The starting design is a nanobody modelled against Fumarase D from Serratia.

Target: MYKKPFEFDEAICQAIGRGVCEIVKVGDEISVFSLLEAIESFIERRALSESEVAAADDALDLITGLVRRQC

Starting nanobody: QVQLQESGGGLVAAGGSLRLSCAASGNDFLIFVFGWYRQAPGKERELVASISIASHTEYADSVKGRFTISRDNAKNTVYLAMASLKPEDTAVYYCAARPLRGRGYRGSGLESATYWGQGTQVTVSS

Predicted starting complex, target first:
Amino acid sequence: MYKKPFEFDEAICQAIGRGVCEIVKVGDEISVFSLLEAIESFIERRALSESEVAAADDALDLITGLVRRQC
Amino acid sequence: QVQLQESGGGLVAAGGSLRLSCAASGNDFLIFVFGWYRQAPGKERELVASISIASHTEYADSVKGRFTISRDNAKNTVYLAMASLKPEDTAVYYCAARPLRGRGYRGSGLESATYWGQGTQVTVSS
Repeated sequence: MYKKPFEFDEAICQAIGRGVCEIVKVGDEISVFSLLEAIESFIERRALSESEVAAADDALDLITGLVRRQC
Repeated sequence: QVQLQESGGGLVAAGGSLRLSCAASGNDFLIFVFGWYRQAPGKERELVASISIASHTEYADSVKGRFTISRDNAKNTVYLAMASLKPEDTAVYYCAARPLRGRGYRGSGLESATYWGQGTQVTVSS
């Protein structure tokens, strides 16, 4: 099976961008933690397609890797 | 996987204070949402307070202004500071956690607490 090089595809970037927009809207600090929380939150609150949910979950997995490296 | 161990319960006079601790062992403390629940005899378990991975807190109306949830990420510990205790606060208090949602993440798809401690008794005498 072919493995893609690491990259942010358009759908993952959209999920991350939505997360940032939610943080800015409420006036919170932008951080790895607030981004993770924002992405999880909009999955739960919005009517998203299966592909949008998958992209948001991929974004969560990628960003979670950053948290684990800081431990 | 996370294991949760509560401590700090006991008997206290009305108007008194207690601080409950929840020590978490295992992986990924930083990306768990934690909550304190309580269950009085003959009643259903209820959420008392929660703290998100970004440290946002929420409280049940019955405890607002009296209880404070916090997390110490360096010690992998969650606290519940209880002040102005009333006899109706008497219950077993449980620490609970759920992981952040994501692919391949343990507890993916769960909407409520996934991991529970054993509970610690708080008794408030009149």

The structures here are computed, and every effect on binding is likewise a prediction rather than a measurement. Residues are numbered sequentially along each chain, not by an antibody scheme.

The nanobody sets all three CDR loops against a largely helical surface. In CDR1, D28 forms a salt bridge with target R68, and L30 lies against target F33 and C71. CDR2 covers target F33, S34 and L36, with S52, H56 and the backbone of A54 hydrogen-bonding to target E37. In CDR3, L100 rests on target L36 and E40, while R98, R101 and R103 pair with target E40, D57 and D58, respectively.

Every edit is to the nanobody, and each is made on, and compared with, the best design so far.

## Design 1: L100I

L100I, in CDR3, is predicted to improve binding and is carried forward. Isoleucine sits against target L36 and E40 just as leucine does. Its branch closer to the backbone may fit the space better, but the unchanged contacts do not explain the gain.

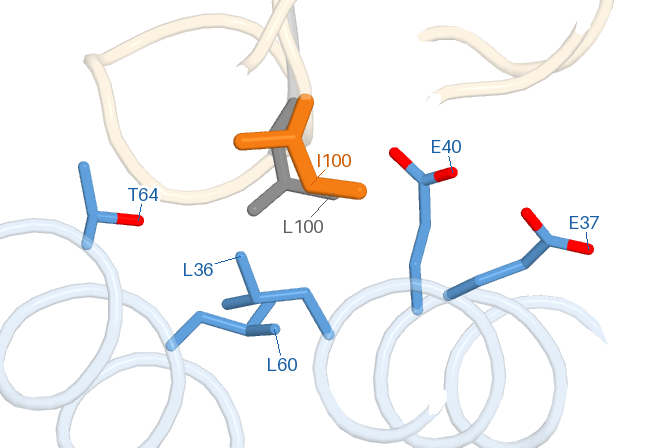
L100I beside target L36, E37, E40, L60 and T64, with the old side chain gray, the new one orange and target residues blue. Only one of the repeated predictions is pictured each time, with dashes for its possible hydrogen bonds; the text goes by what most predictions agree on, which may be fewer bonds.

## Design 2: R106S

With R106S in CDR3, predicted affinity is about the same, and the edit is not kept. The arginine forms a salt bridge with target D57, whereas serine makes no lasting contact. Binder D28 also loses its packing against target R68. The bridge seems dispensable, perhaps because binder R101 already pairs with D57.

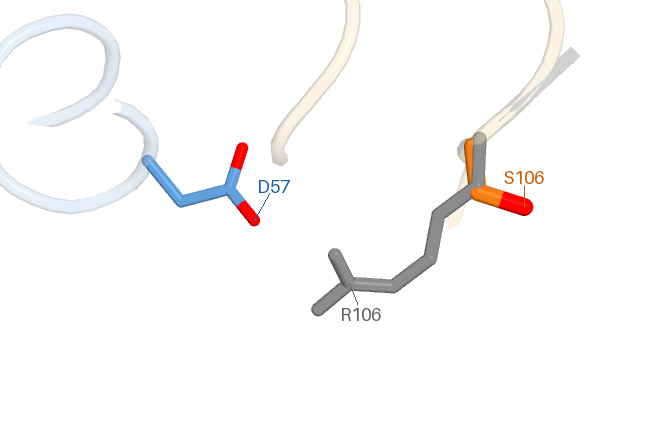
R106S with target D57.

## Design 3: T114I

T114I leaves predicted binding essentially unchanged and is set aside. Neither side chain at this CDR3 position consistently reaches the target, so the added hydrophobic surface has no evident partner. Binder I31 slips off target V67 without apparent cost.

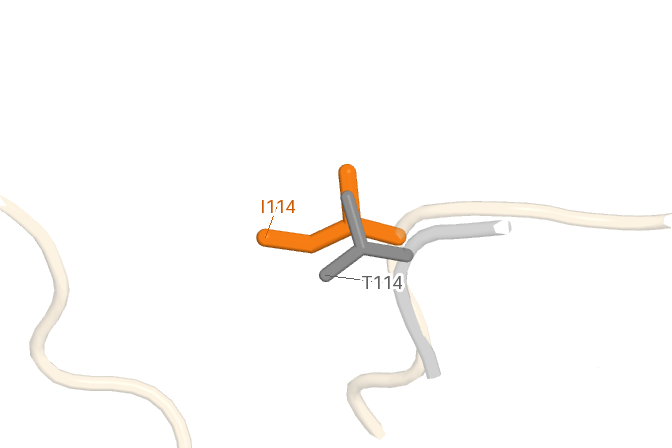
T114I, with no target residue near enough to draw.

## Design 4: R98H

Predicted affinity decreases with R98H, so arginine stays. Histidine, shorter and mostly uncharged, gives up this CDR3 residue's salt bridge to target E40. Binder R101 also loses target I43, D57 and L60. Binder R103 and R106 pick up contacts with D57 and I43, respectively, which apparently do not compensate.

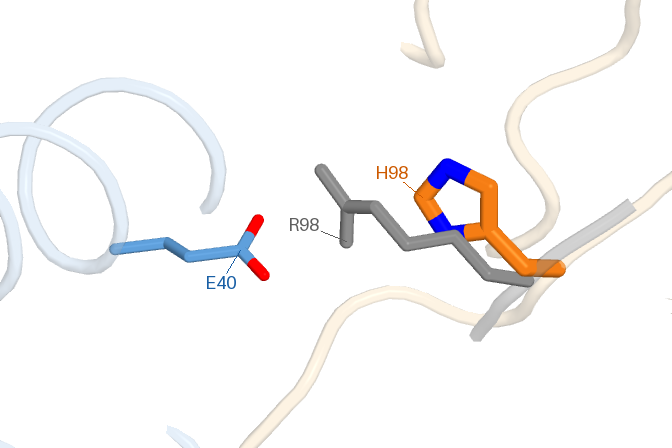
R98H with target E40.

## Design 5: I31S

I31S, in CDR1, brings a large predicted loss and is dropped. Isoleucine lies against target T64 and V67; with serine, the nanobody cannot be placed reliably. A small polar side chain probably leaves this nonpolar patch uncovered.

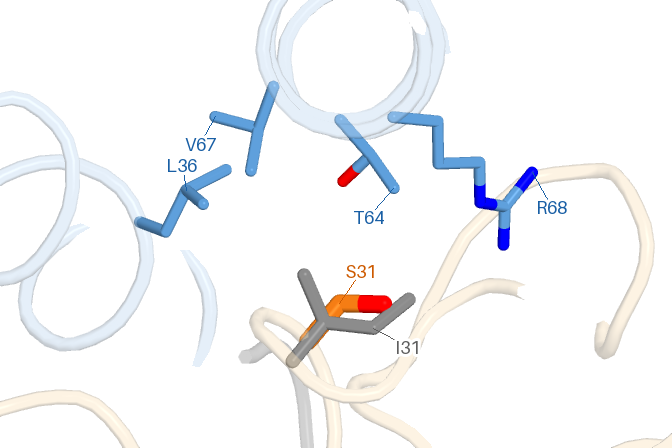
I31S near target L36, T64, V67 and R68.

## Design 6: S108E

S108E is predicted to bind about as well and is not retained. The CDR3 serine touches target E44, while glutamate finds no regular partner and may simply avoid that like charge. Elsewhere, binder R106 gains a salt bridge to target D61, and binder I31 loses target V67.

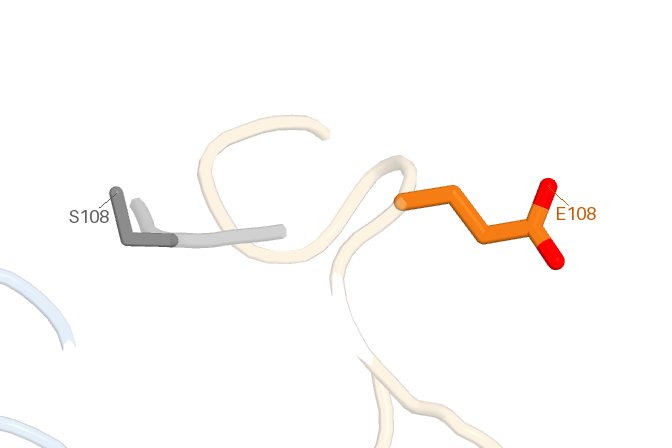
S108E, with the old binder laid onto the new pose and no target residue close enough to draw.

## Design 7: A54P

A54P is predicted to impair binding severely and is discarded. This CDR2 alanine nestles against target F33 and S34, and its backbone hydrogen-bonds to E37. The proline variant has no trustworthy modelled position. Proline lacks an amide hydrogen and restricts the backbone, so it plausibly removes that bond and distorts the loop.

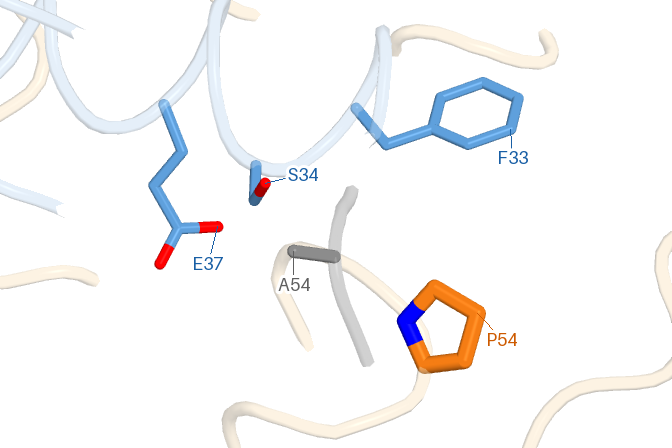
A54P laid onto the earlier design's pose, with target F33, S34 and E37.

## Design 8: I100A

Predicted binding is far weaker with I100A, and isoleucine stays. No dependable arrangement of the complex emerges. Alanine is probably too short to cover target L36 and the aliphatic part of E40, as both leucine and isoleucine do.

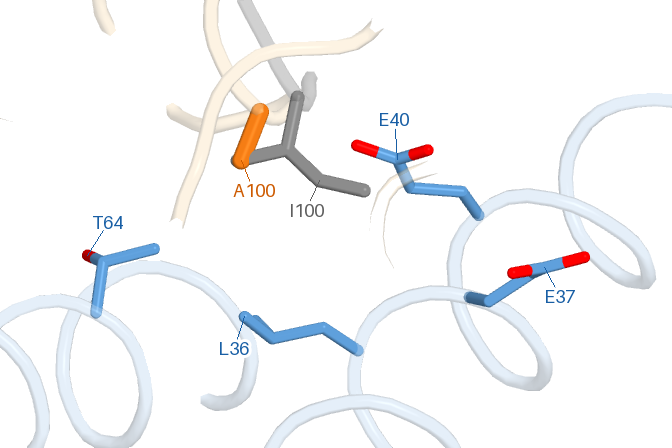
I100A near target L36, E37, E40 and T64.

## Design 9: S108P

S108P makes no appreciable difference to predicted affinity and is left behind. The serine's contact with target E44 disappears, and binder I53 gains one with target E37. Unlike position 54, this spot accepts proline, presumably because little depends on its backbone.

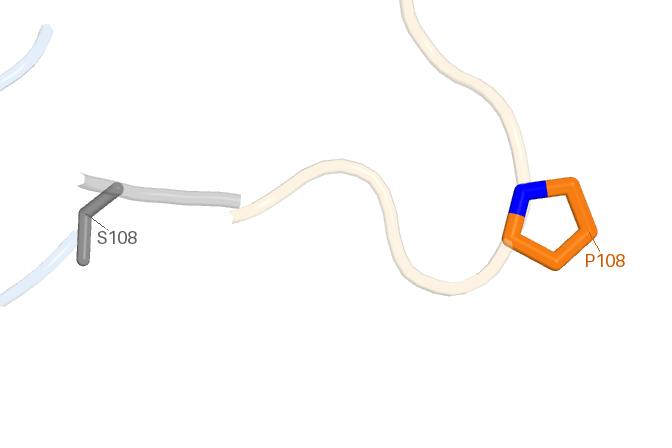
S108P, with the old binder laid onto the new pose and no target residue in drawing range.

## Design 10: L30R

For L30R in CDR1, predicted binding holds level, so leucine remains. Leucine touches target F33, V67 and C71, while arginine keeps only F33, perhaps through its aliphatic stem. Binder I31 loses target T64 and binder A54 loses F33. The contacts do not show why these losses are tolerated.

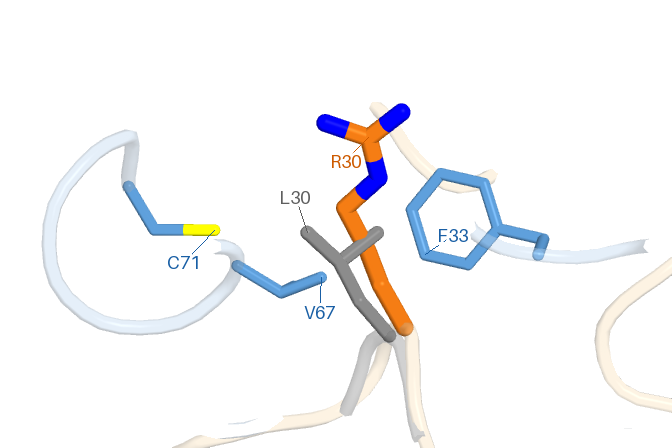
L30R with target F33, V67 and C71.

## Design 11: S108L

S108L yields neither a predicted gain nor a loss and is not adopted. Leucine gives up the contact with target E44. Binder I53 loses target L36, and binder R101 loses target I43 and its bridge to D57, which binder R106 and R103 respectively now touch. Acidic, cyclic and hydrophobic replacements all behave alike, suggesting that position 108 contributes little.

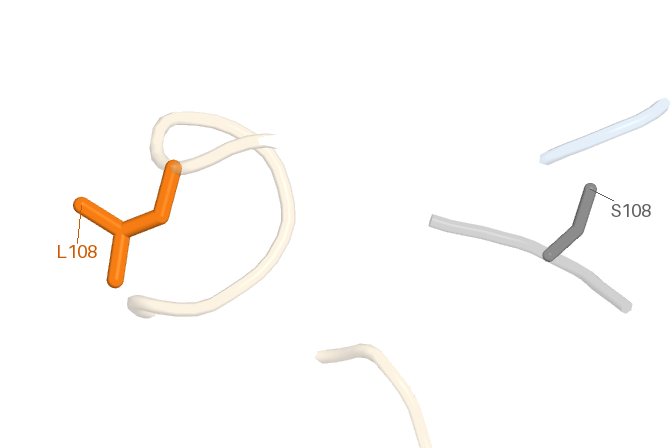
S108L, with the old binder laid onto the new pose and no target residue near enough to show.

## Design 12: R98V

R98V is predicted to bind worse and is dropped. Valine cannot form the salt bridge to target E40, and binder R106 loses its bridge to target D57. Histidine and valine disturb different neighbours but both forfeit E40, which points to that charge pair as the common cause.

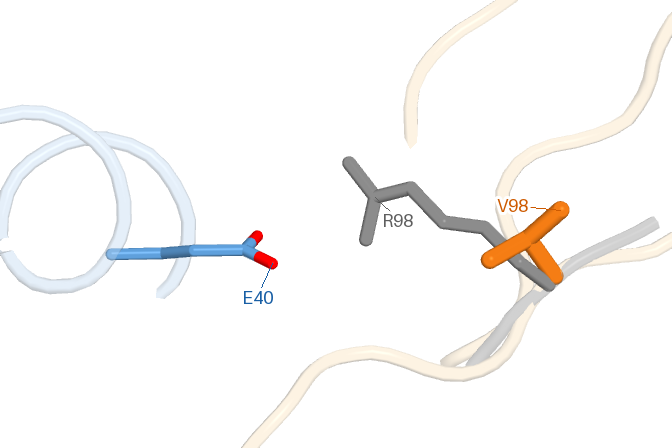
R98V with target E40.

## Design 13: R103A

Predicted affinity increases with R103A, which joins L100I in the best design so far. Although this CDR3 arginine pairs with target D58 in the starting model, by now it only grazes target D61. Alanine lightly brushes target T64 and R68. Removing a long, poorly engaged side chain may let the loop settle, though such faint contacts leave the reason uncertain.

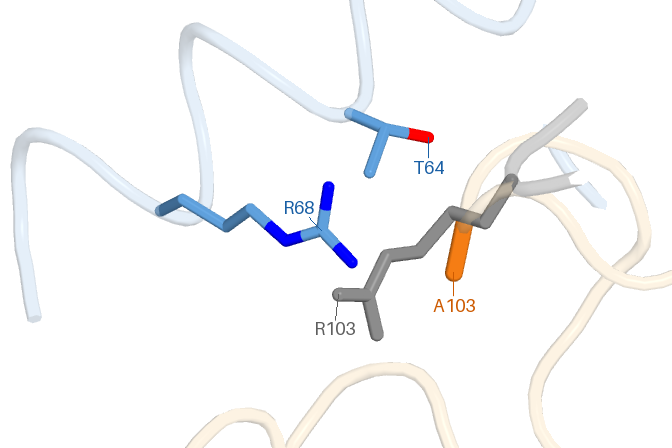
R103A with target T64 and R68.

## Design 14: I100N

I100N causes a steep drop in predicted affinity and is discarded. The isoleucine's contacts with target L36 and E40 give way to a complex that cannot be modelled with assurance. Asparagine is close to leucine in shape but polar, so the site appears to need hydrophobicity as well as bulk.

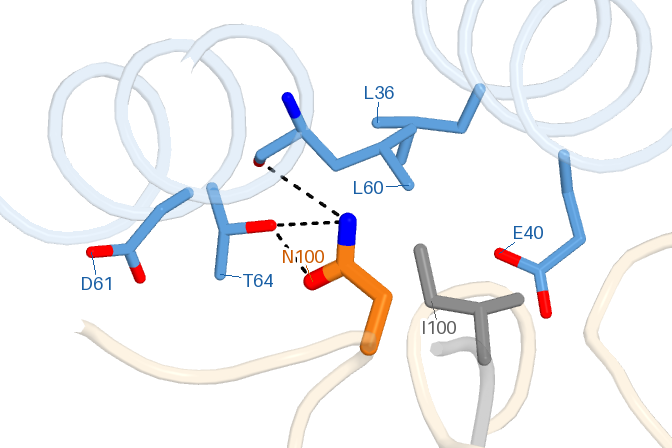
I100N near target L36, E40, L60, D61 and T64.

## Design 15: I31L

With I31L, predicted binding is stronger, and the edit is carried forward alongside L100I/R103A. In this background isoleucine touches only target V67, whereas leucine spans T64, V67 and R68. Binder R106 also gains a salt bridge to target D61. Leucine's branch lies farther from the backbone and seems to cover more of this helix face, consistent with the predicted loss for the much smaller serine.

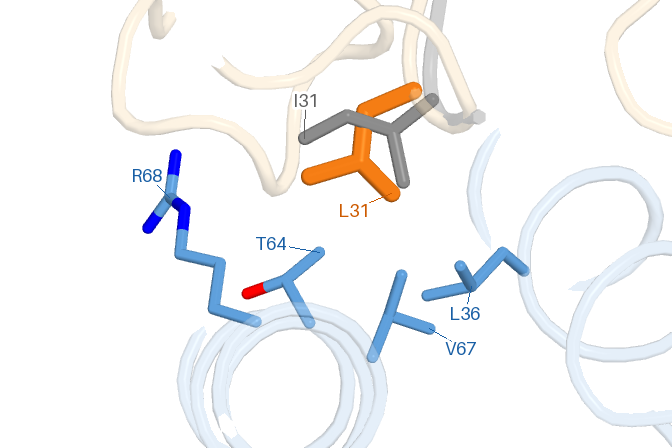
I31L with target L36, T64, V67 and R68.

## Design 16: G102R

G102R gives a predicted loss and is not kept. The backbone of this CDR3 glycine hydrogen-bonds to target T64, while arginine only skims target D57 and D61. Binder A103 loses a backbone hydrogen bond to target R68, and binder R106 lets go of D57. The new charge seems to unsettle the loop without securing a salt bridge of its own.

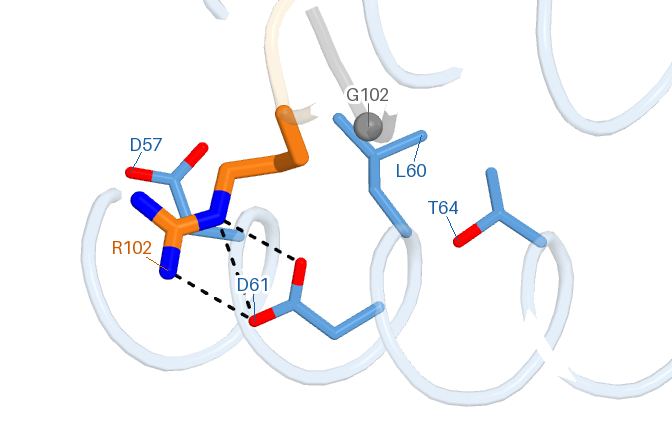
G102R with target D57, L60, D61 and T64.

## Design 17: G102L

Predicted affinity stays much the same with G102L, so glycine remains. The backbone bonds from binder 102 to target T64 and from A103 to target R68 are again lost, but leucine rests against T64 and binder R106 keeps its contacts. There is evidently room for a side chain, and nonpolar contact may offset the missing bonds in a way arginine cannot.

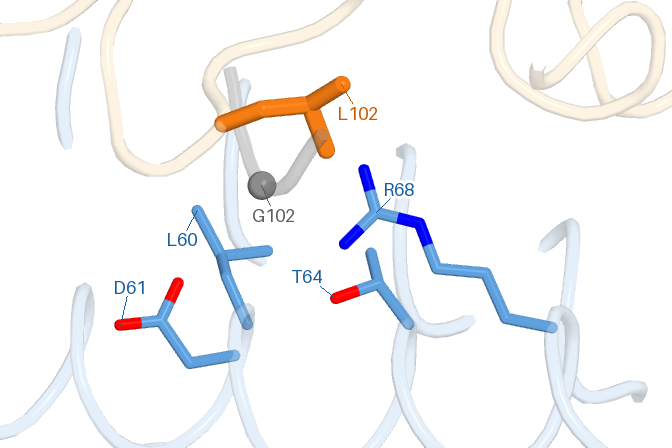
G102L with target L60, D61, T64 and R68.

## Design 18: L30I

L30I is predicted to impair binding, and leucine is retained. Both side chains touch target F33 and V67, but neighbouring binder L31 now loses V67. Since arginine is tolerated here in an earlier background, the trouble may be isoleucine's branching next to the backbone, which could shift CDR1.

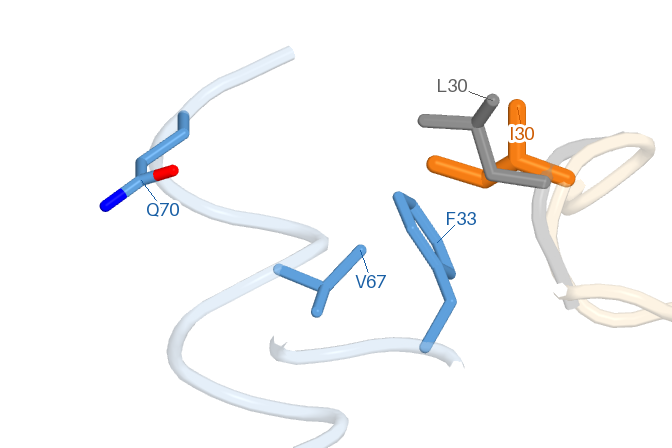
L30I with target F33, V67 and Q70.

## Design 19: I100E

I100E is predicted to bind far worse and is dropped. Glutamate loses target L36 and lies against E40, putting like charges together. The salt bridge from binder R98 to E40 also breaks. Repulsion probably compounds the loss of hydrophobic cover inferred for alanine and asparagine.

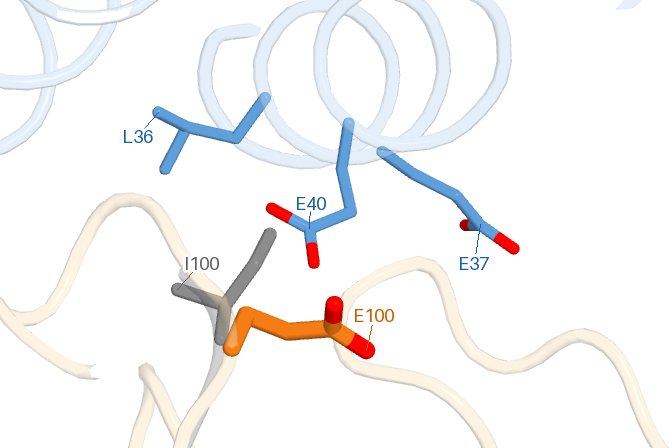
I100E with target L36, E37 and E40.

## The resulting design

The best design overall is design 15, which carries I31L/L100I/R103A. It is predicted to bind far better than the starting nanobody, with moderate confidence in the modelled interface.

Final sequence: QVQLQESGGGLVAAGGSLRLSCAASGNDFLLFVFGWYRQAPGKERELVASISIASHTEYADSVKGRFTISRDNAKNTVYLAMASLKPEDTAVYYCAARPIRGAGYRGSGLESATYWGQGTQVTVSS

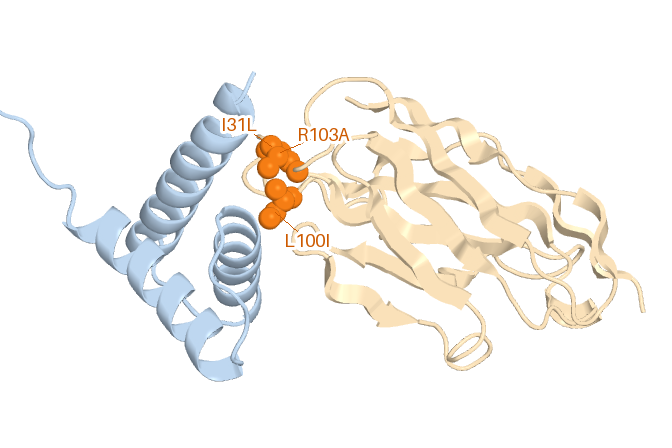
The whole final complex, with the target pale blue, the binder pale orange and side chains that differ from the start as orange spheres.

## What this target wants

The predictions favor well-fitted hydrophobic side chains at two binder positions: isoleucine at 100, against target L36 and E40, and leucine at 31, across target T64, V67 and R68. The preferred isomer differs by site, and position 30, beside target F33 and V67, also does better with leucine than isoleucine.

Among polar contacts, they favor arginine at 98 for target E40, and alanine rather than proline at 54, where the backbone bonds to target E37. Binder D28, S52, I53, H56 and R101 also hold the modelled interface, but no edit tests them directly.

Although the surface is acidic, the predictions do not reward positive charge everywhere. Alanine beats arginine at 103, glycine or leucine beats it at 102, and R106 is replaceable where tested. Positions 108 and 114 show little response. The substitutions most strongly disfavored are serine at 31, proline at 54, and a small, polar or acidic side chain at 100.